The target was a peptidase inhibitor I78 family protein from Sphingomonadaceae, possibly a single domain of it. Its site consisted of a short stretch of strand and a nearby loop mixing charged, polar and hydrophobic side chains, and the binder was an antibody Fv.

Target sequence: MKSTAFTLVTASALLVACAPTTHETPTAPAAHDTTPAPHQCQPEAASKLVGHAAPDDAQVKQRTGASTIRRIAPGDMVTHDFRVERITLAIDPAGKVVQAPCG

Starting Fv: VH: QITLKESGPTLVKPTQTLTLTCTFSGFSLSEEFVAVSWIRQPPGKALEWLASIHWNDKEAYNPSLKSRLTVTKDTSKNQVVLTMTNMDPVDTATYYCARADNDILDYWGQGTLVTVSS VL: DIQMTQSPSSLSTSVGDRVTITCRASQDITNALAWYQQKPGKAPKLLIYDADKLQSGVASRFSGSGSGTDFTFTISSLQPEDVATYFCQQYFLYPLTFGQGTKLEIK

A model of the two together, with the target as the first chain:
């Protein structure tokens, strides 16, 4: 699926790099871009964790697609950044997930 | 080219209110996940984060100083203003503003030394 | 609040030597850690973000590694211009917090 089209796209990418879009600069965070992860946190899957005991890291990654897991207590002041590969689990003192947003 | 510069008084008397302005260029606070943060450094000591103000108007404050801090922005002027009330000699420090891109402080102003003395 | 503890507090070594500085977080911060260089009288300069990613325009002799609670900053071959204080910073939770710094000198 990926190798043959990948080669042709690479050659086109060089020509496209001289590219009409160099005139418009999207707000790409290139300097702070995390290395592209093959997995992204899936919000619908993540929401299914709410109300249950917090799974271990391997289970969270497998069930949600996240590759970074931020575990917090409810009321912790989370940063206002966005990471496509991250899930945040707010975990109450009984070990139950009360929120599980992606980002 | 991204630059930031702090301006305001360099000498403040105890109990007075400090107002510092960060003027920046090369980016806008309308850009997603961008913020401007204020950080201080007492002479010879560690850096201390004070506050941030974000593209989406969210503010964050160091809880140890929250009652004394206010941060505001004027996106059209590329300015952020920090106000810190009831200054004390222990607040003597170099004050920096910095751009935060996803809370990573990637560009800093030169800093301004604020001395709090009678 | 997340405490960031650096070691050593100061270091004196020779040009060409490998330099290693460590930073420990008081809790798991994933990879949300940056390293800064600060020369006397100057503003901090970002060198490394996300624990191991080199900031644009920073020399390749600087590197970082680690995740969780234990992080390492390395200068592969010390240069005269690397005399500075180096510090880590976490951006996992507010308040954002910094290590106390490591003063690097050439003997």
């Amino acid at each position: 699926m990926k190798s043959t089209a990948f080669t042709l796209v690479t050659a086109s990418a060089l020509l496209v790099a001289c590219a009409p879009t160099t005139h418009e600069t999207p707000t790409a965070p290139a300097a702070h871009d995390t290395t592209p992860a093959p997995h992204q946190c899936q919000p619908e899957a993540a929401s299914k964790l709410v109300g249950h005991a917090a799974p271990d890291d391997a289970q969270v990654k497998q069930r949600t697609g996240a590759s970074t897991i931020r575990r917090i207590a409810p009321g912790d002041m989370v940063t206002h950044d966005f990471r496509v590969e991250r899930i945040t689990l707010a975990i109450d003192p009984a070990g139950k997930v009360v929120q599980a947003p992606c980002g | 080219q991204i630059t930031l510069k702090e301006s305001g008084p360099t000498l403040v008397k105890p109990t007075q209110t400090l107002t510092l302005t960060c003027t920046f260029s090369g980016f806008s606070l309308s850009e997603e996940f961008v913020a401007v943060s204020w950080i201080r450094q007492p002479p010879g000591k560690a850096l201390e984060w004070l506050a941030s103000i974000h593209w989406n108007d969210k503010e964050a404050y160091n809880p140890s100083l929250k009652s004394r801090l206010t941060v505001t922005k004027d996106t059209s002027k590329n300015q952020v203003v920090l106000t810190m009330t009831n200054m004390d000699p222990v607040d003597t420090a170099t004050y920096y503003c910095a751009r935060a891109d996803n809370d990573i402080l990637d560009y800093w102003g030169q800093g301004t030394l604020v001395t709090v003395s009678s | 609040d997340i405490q960031m503890t650096q070691s050593p507090s100061s270091l004196s070594t020779s040009v060409g030597d490998r330099v290693t500085i460590t930073c420990r977080a008081s809790q798991d911060i994933t990879n949300a850690l940056a390293w800064y260089q600060q020369k006397p009288g100057k503003a901090p300069k970002l060198l490394i973000y996300d624990a191991d990613k080199l900031q644009s325009g920073v020399a390749s002799r600087f590197s970082g590694s680690g995740s969780g609670t234990d992080f390492t900053f390395t200068i592969s071959s010390l240069q005269p211009e690397d005399v500075a204080t180096y510090f880590c910073q976490q951006y996992f939770l507010y308040p954002l917090t910094f290590g106390q710094g490591t003063k690097l000198e050439i003997k």

Every structure and binding outcome here was computed, and none was measured. Numbering is sequential along each chain; antibody residues carry VH or VL, and the rest belong to the target.

The strand ran from Thr68 to Ile72 and the loop from Asp76 to Arg83. Initially, VL Thr30 lay against Thr68, VL Phe92 against Arg70, and VL Leu93 and VL Tyr94 along the first part of the loop. CDR-H2 met His80, CDR-H3 covered Thr79 to Phe82, VH Phe33 rested on Phe82, and VL Asp50 formed a salt bridge with Arg83. Each candidate was made from, and compared with, the reference, meaning the best design up to that point.

For VL Pro95Leu, the predicted binding outlook was strongly negative. This CDR-L3 proline had only grazed Met77, and the leucine variant could not be placed reliably on the target. With so little direct contact, the proline probably mattered by restraining the backbone next to VL Tyr94.

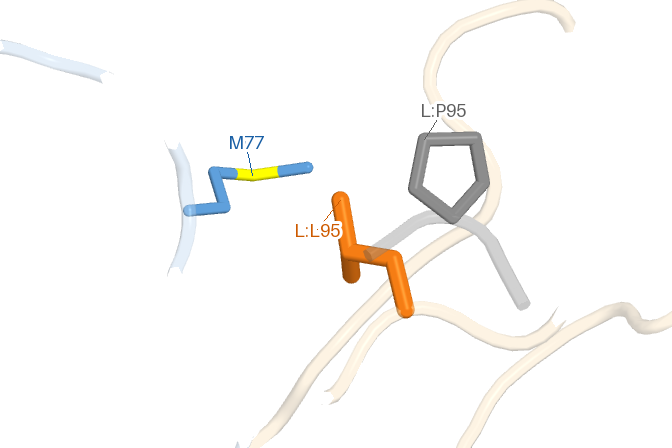
VL Pro95Leu is shown with the old side chain in gray, the new one in orange and target Met77 in blue. Dashes in these pictures mark polar contacts in a single prediction; the text goes by what most predictions agree on, which may be fewer bonds.

Following VH Asp103Glu, the complex was predicted to be far more stable. The CDR-H3 aspartate had touched Thr79 and hydrogen-bonded to the backbone of His80 and Asp81, but sat close to the negative charge of Asp81. In a shifted pose, glutamate kept the Thr79 contact and the His80 bond, and lay against Asp81 without that close approach of charges. The extra methylene likely relieved repulsion. This candidate became the reference.

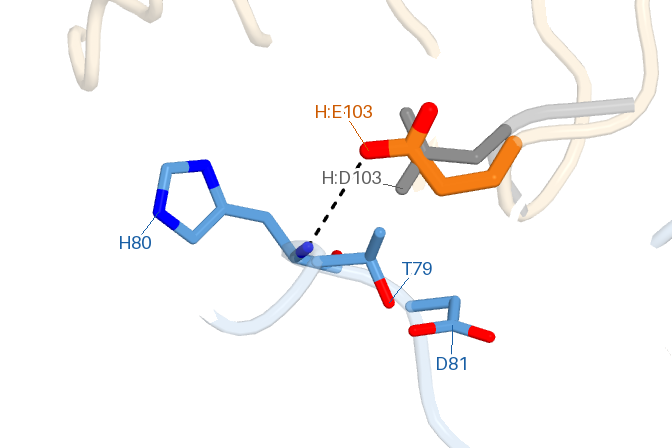
VH Asp103Glu is shown with target Thr79, His80 and Asp81.

In the VH Lys58His variant, modelled recognition of the target was about the same, and the lysine stayed. Either side chain leaned on His80 from CDR-H2. The pose moved, VH His54 and VL Tyr94 lost their hydrogen bonds to the His80 side chain, and the tyrosine no longer packed there, suggesting that those interactions were dispensable or compensated.

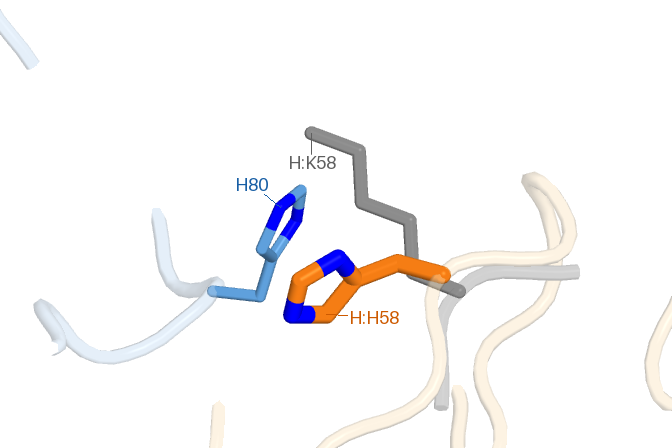
VH Lys58His is shown beside target His80.

The computed binding outlook for VH Asn102Val was much worse. This CDR-H3 asparagine had rested on Asp81 and hydrogen-bonded to the Phe82 backbone. Valine touched His80 and Asp81 in an altered pose, but had no polar group to replace the amide, a likely cause of the decline. The bonds from VH His54 and VL Tyr94 to the His80 ring also disappeared.

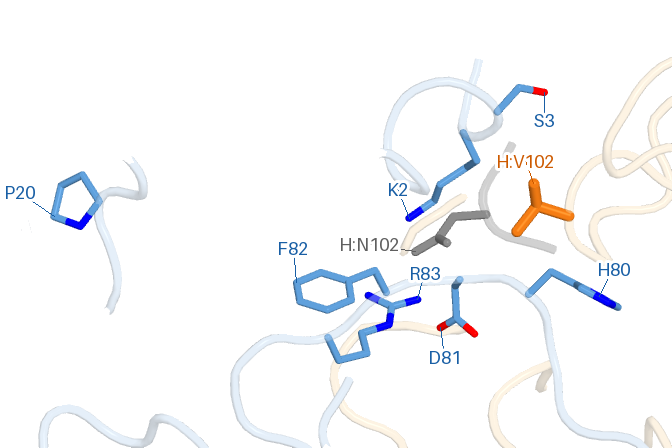
VH Asn102Val is shown with target residues including His80, Asp81, Phe82 and Arg83.

After VH Ile104Trp, the modelled complex was less stable. Both residues at this CDR-H3 position merely brushed Arg83, so the indole added bulk without a firmer contact. VH His54 and VL Tyr94 lost their bonds to the His80 ring, but that loss had been tolerated with VH Lys58His, so the contacts did not fully explain the result.

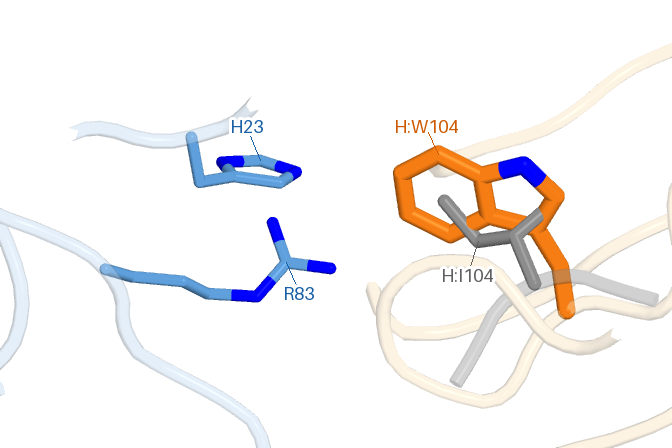
VH Ile104Trp is shown with target His23 and Arg83.

In the VH Asn102Met variant, predicted recognition was far poorer. Methionine lay against Asp81 and Phe82, and the rest of the interface held, but the bond to the Phe82 backbone was gone. Hydrophobic contact apparently could not substitute for a polar partner to that peptide group.

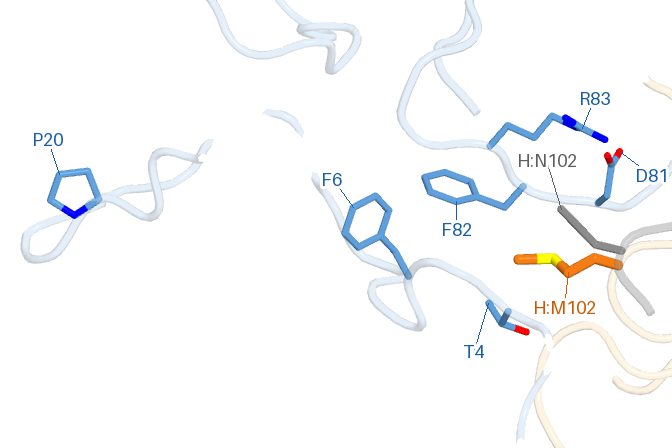
VH Asn102Met is shown with target residues including Asp81, Phe82 and Arg83.

VH Glu103Arg had a sharply negative predicted binding outlook. Arginine gave up the Thr79 contact and the His80 backbone bond. Although it touched the acidic Asp81, it also brought its positive charge against Arg83. The pose shifted, and VH His54 and VL Tyr94 lost their hydrogen bonds to His80, including the tyrosine's bond to the backbone. Repulsion and lost bonding probably both contributed.

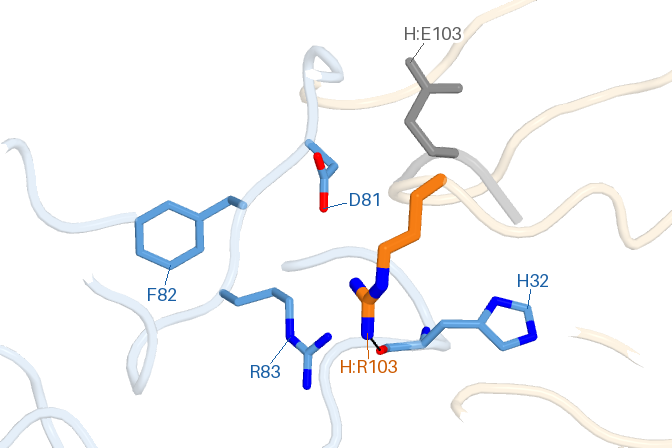
VH Glu103Arg is shown with target His32, Asp81, Phe82 and Arg83.

Following VL Pro95Val, the complex was expected to be much less stable. As with leucine, no dependable pose emerged to compare with the proline's faint Met77 contact. A smaller aliphatic residue thus also fared badly, supporting the idea that the proline ring shaped CDR-L3.

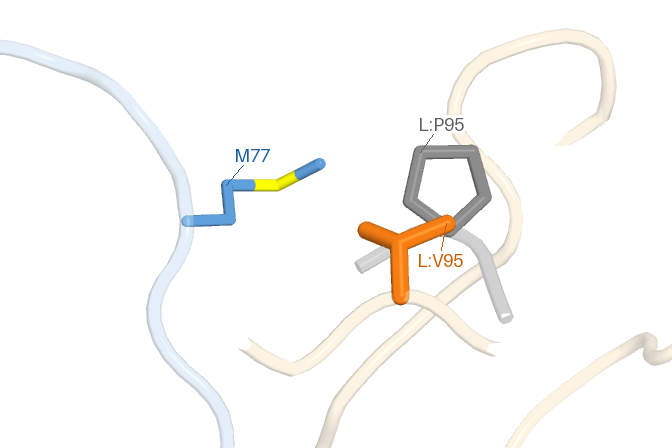
VL Pro95Val is shown beside target Met77.

In the VL Thr30Gly variant, computed recognition was much poorer. Removing this CDR-L1 side chain removed its contact with Thr68, and the Fv settled differently. VL Phe92 picked up Thr68, VL Leu93 left Asp76 and Val78 for Arg70, and VL Tyr94 lost its main-chain bond with Met77. The threonine seemed to help keep the light chain in register, through packing or by being less flexible than glycine.

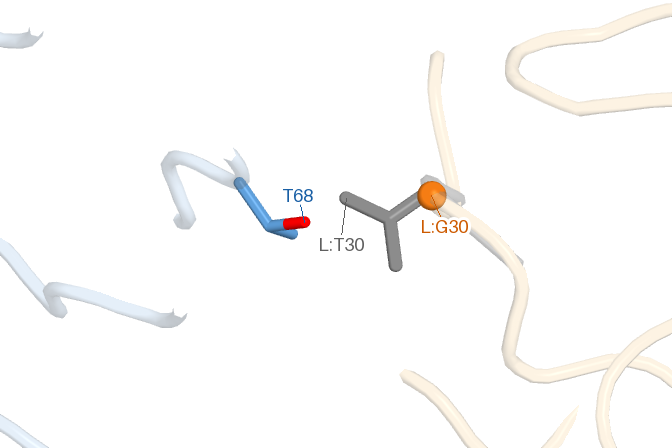
VL Thr30Gly is shown beside target Thr68.

For VH Glu103Tyr, the modelled binding outlook was far worse. No trustworthy arrangement of the complex was obtained, so the new contacts were unknown. A bulky, neutral ring plausibly fitted badly where glutamate had reached past Thr79 and Asp81 to the His80 backbone.

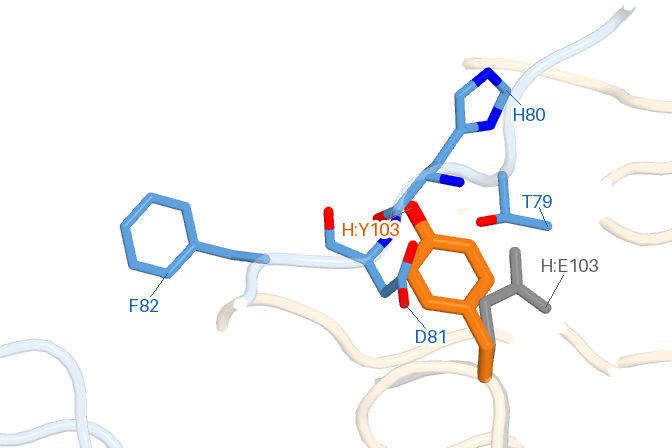
VH Glu103Tyr is shown with target Thr79, His80, Asp81 and Phe82.

With VL Asn31Asp, the predicted complex was more stable. The CDR-L1 asparagine had made no persistent contact, whereas aspartate joined VL Asp50 in forming a salt bridge with Arg83. The VL Tyr91 backbone also gained a hydrogen bond to Thr79. Adding a complementary charge with almost no change in shape likely explained the gain, and the mutation was carried into the reference.

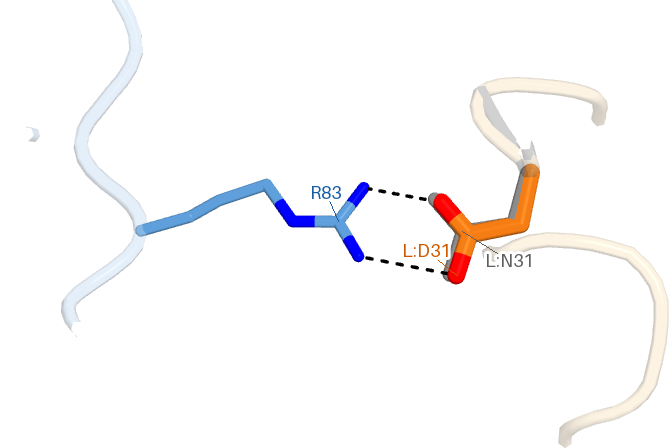
VL Asn31Asp is shown beside target Arg83.

In the VH Asn102Gln variant, recognition was predicted to be far poorer. Glutamine preserved both the Asp81 contact and the Phe82 backbone bond, although the bond from VL Tyr91 to Thr79 was lost. The local contacts did not explain so large a drop; perhaps the longer amide could bond only with strain.

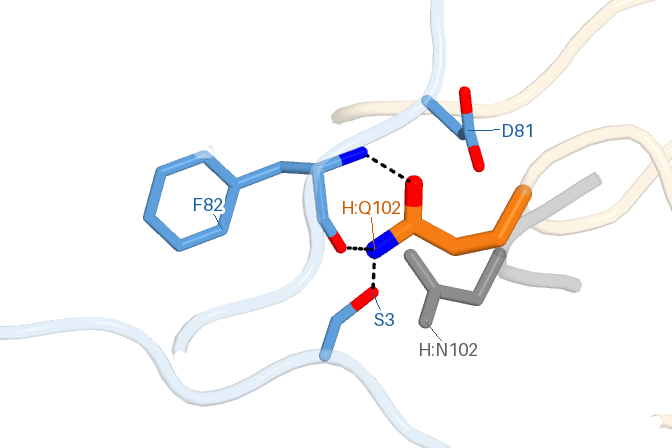
VH Asn102Gln is shown with target Ser3, Asp81 and Phe82.

The expected binding outlook for VH Asn102Ser was strongly negative. Serine scarcely reached Asp81 and made no bond to Phe82, and VL Tyr91 again let go of Thr79. Taken with glutamine, this suggested that the position needed a particular reach as well as polarity.

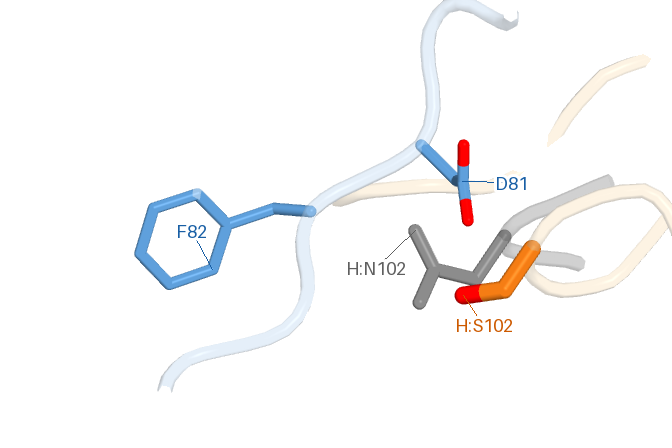
VH Asn102Ser is shown with target Asp81 and Phe82.

Following VH Glu103His, the computed complex was far less stable. Its pose was too uncertain to read contacts from. Histidine can form hydrogen bonds, but its rigid, mostly neutral ring presumably could not mimic a flexible carboxylate at the His80 backbone.

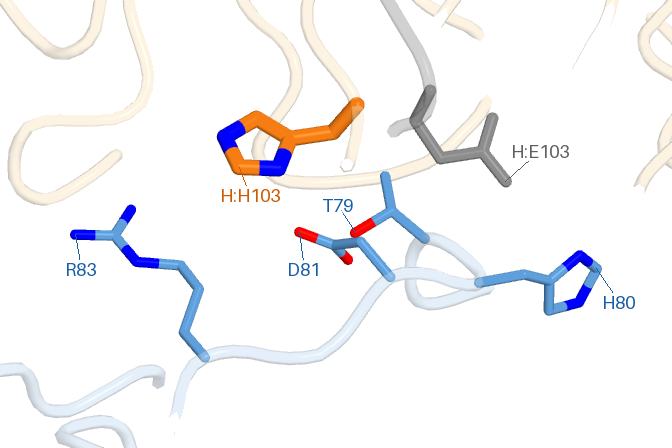
VH Glu103His is shown with target Thr79, His80, Asp81 and Arg83.

In the VH Asn56Asp variant, modelled recognition was better. The CDR-H2 asparagine had lacked a lasting contact, while aspartate lay against His80 and hydrogen-bonded to it. VH Trp55 also came into contact with that histidine. In exchange, VH His54 and VL Tyr94 gave up their bonds to its ring, and the tyrosine its packing there. A carboxylate was probably the better partner for the imidazole, and this candidate became the reference.

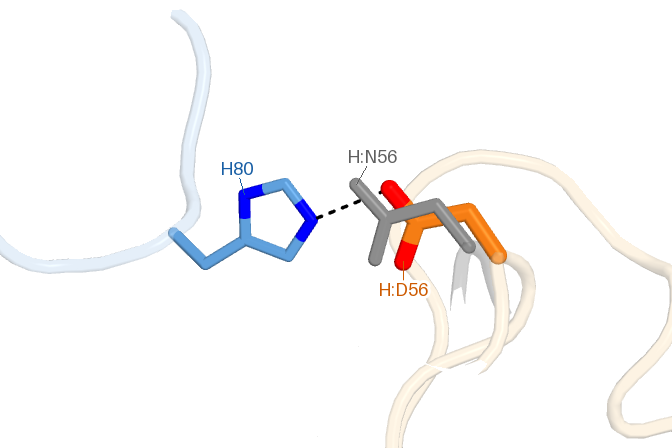
VH Asn56Asp is shown beside target His80.

For VH Asp56Trp, the predicted binding outlook was negative. Tryptophan still touched His80 but made no hydrogen bond to it. VH His54 regained its bond and VL Tyr94 its packing at His80, while VH Trp55 lost contact with His80 and VH Phe33 with Asp81. Aromatic bulk seemed a poor trade for the small, charged acceptor.

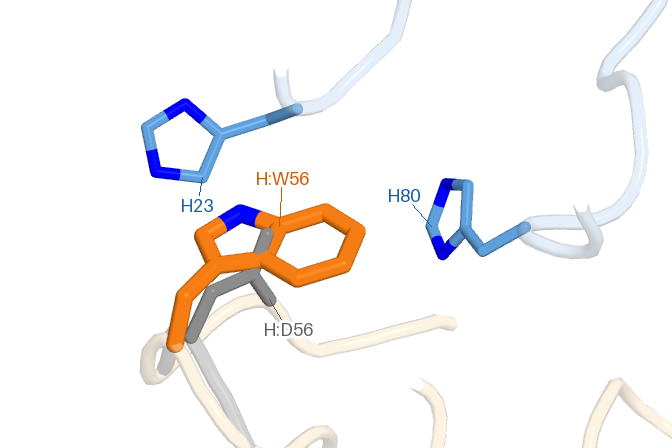
VH Asp56Trp is shown with target His23 and His80.

When VH Asn102Ser was made in the reference that now carried VH Asp56, the complex was predicted to be less stable. Serine again only skimmed Asp81, and both the Phe82 backbone bond and the bond from VL Tyr91 to Thr79 were lost. The penalty was milder than before, a difference these contacts did not account for.

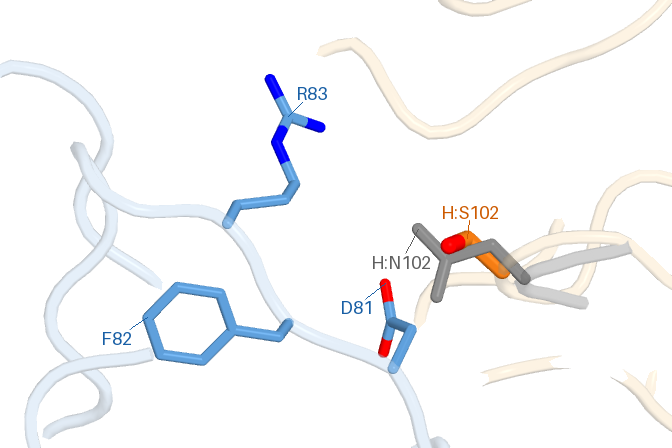
VH Asn102Ser is shown with target Asp81, Phe82 and Arg83.

In the VL Tyr94Phe variant, computed recognition was poorer. Phenylalanine kept the CDR-L3 main-chain bond with Met77 and lay along Met77 to His80, but without the hydroxyl it lost the bond to the His80 backbone. The pose shifted, and VH Trp55 and VH Asp56 disengaged from His80, although VH His54 now bonded to it and VH Glu103 packed against it. The hydroxyl may have helped hold the target loop where CDR-H2 could best meet it.

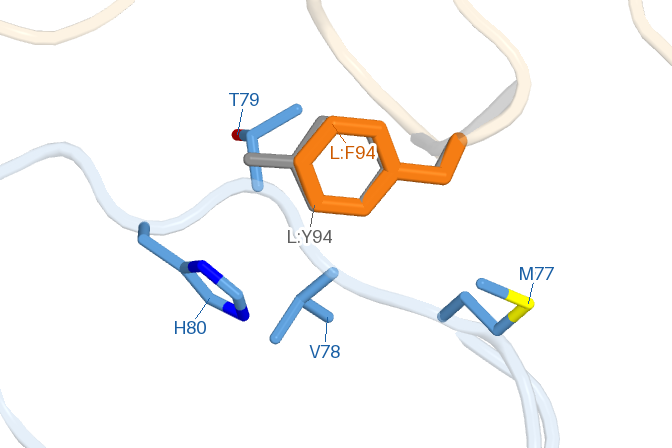
VL Tyr94Phe is shown with target Met77, Val78, Thr79 and His80.

The best design of the series combined VH Asn56Asp/Asp103Glu with VL Asn31Asp. Its interface was modelled with confidence, and its predicted binding ranked far above that of the starting Fv.

Final Fv: VH: QITLKESGPTLVKPTQTLTLTCTFSGFSLSEEFVAVSWIRQPPGKALEWLASIHWDDKEAYNPSLKSRLTVTKDTSKNQVVLTMTNMDPVDTATYYCARADNEILDYWGQGTLVTVSS VL: DIQMTQSPSSLSTSVGDRVTITCRASQDITDALAWYQQKPGKAPKLLIYDADKLQSGVASRFSGSGSGTDFTFTISSLQPEDVATYFCQQYFLYPLTFGQGTKLEIK

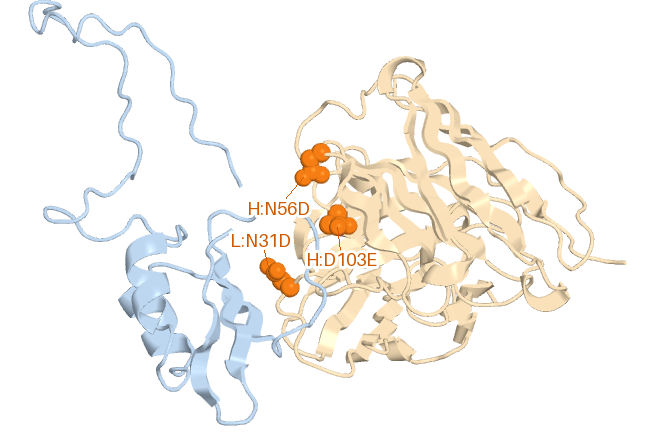
The whole final complex is shown with the target in pale blue, the Fv in pale orange and the side chains that differ from the start as orange spheres.

Overall, the predictions favored a binder that met the Thr79 to Arg83 stretch with well-placed acidic and polar groups. They preferred glutamate at VH 103 to reach the His80 backbone without crowding the charge of Asp81, aspartate at VH 56 for the His80 ring, and aspartate at VL 31 alongside VL Asp50 for Arg83. Asparagine at VH 102, bonded to the Phe82 backbone, outperformed every replacement tried. In the light chain, they also favored threonine at VL 30 against the strand, tyrosine at VL 94 for both its ring and its hydroxyl, and proline at VL 95, probably for loop shape. VH 58 accepted either lysine or histidine.

The predictions argued against tryptophan at VH 56 or VH 104, basic or aromatic residues at VH 103, hydrophobic, shorter or longer side chains at VH 102, and glycine at VL 30. At this site, they rewarded suitable charge and reach over added bulk.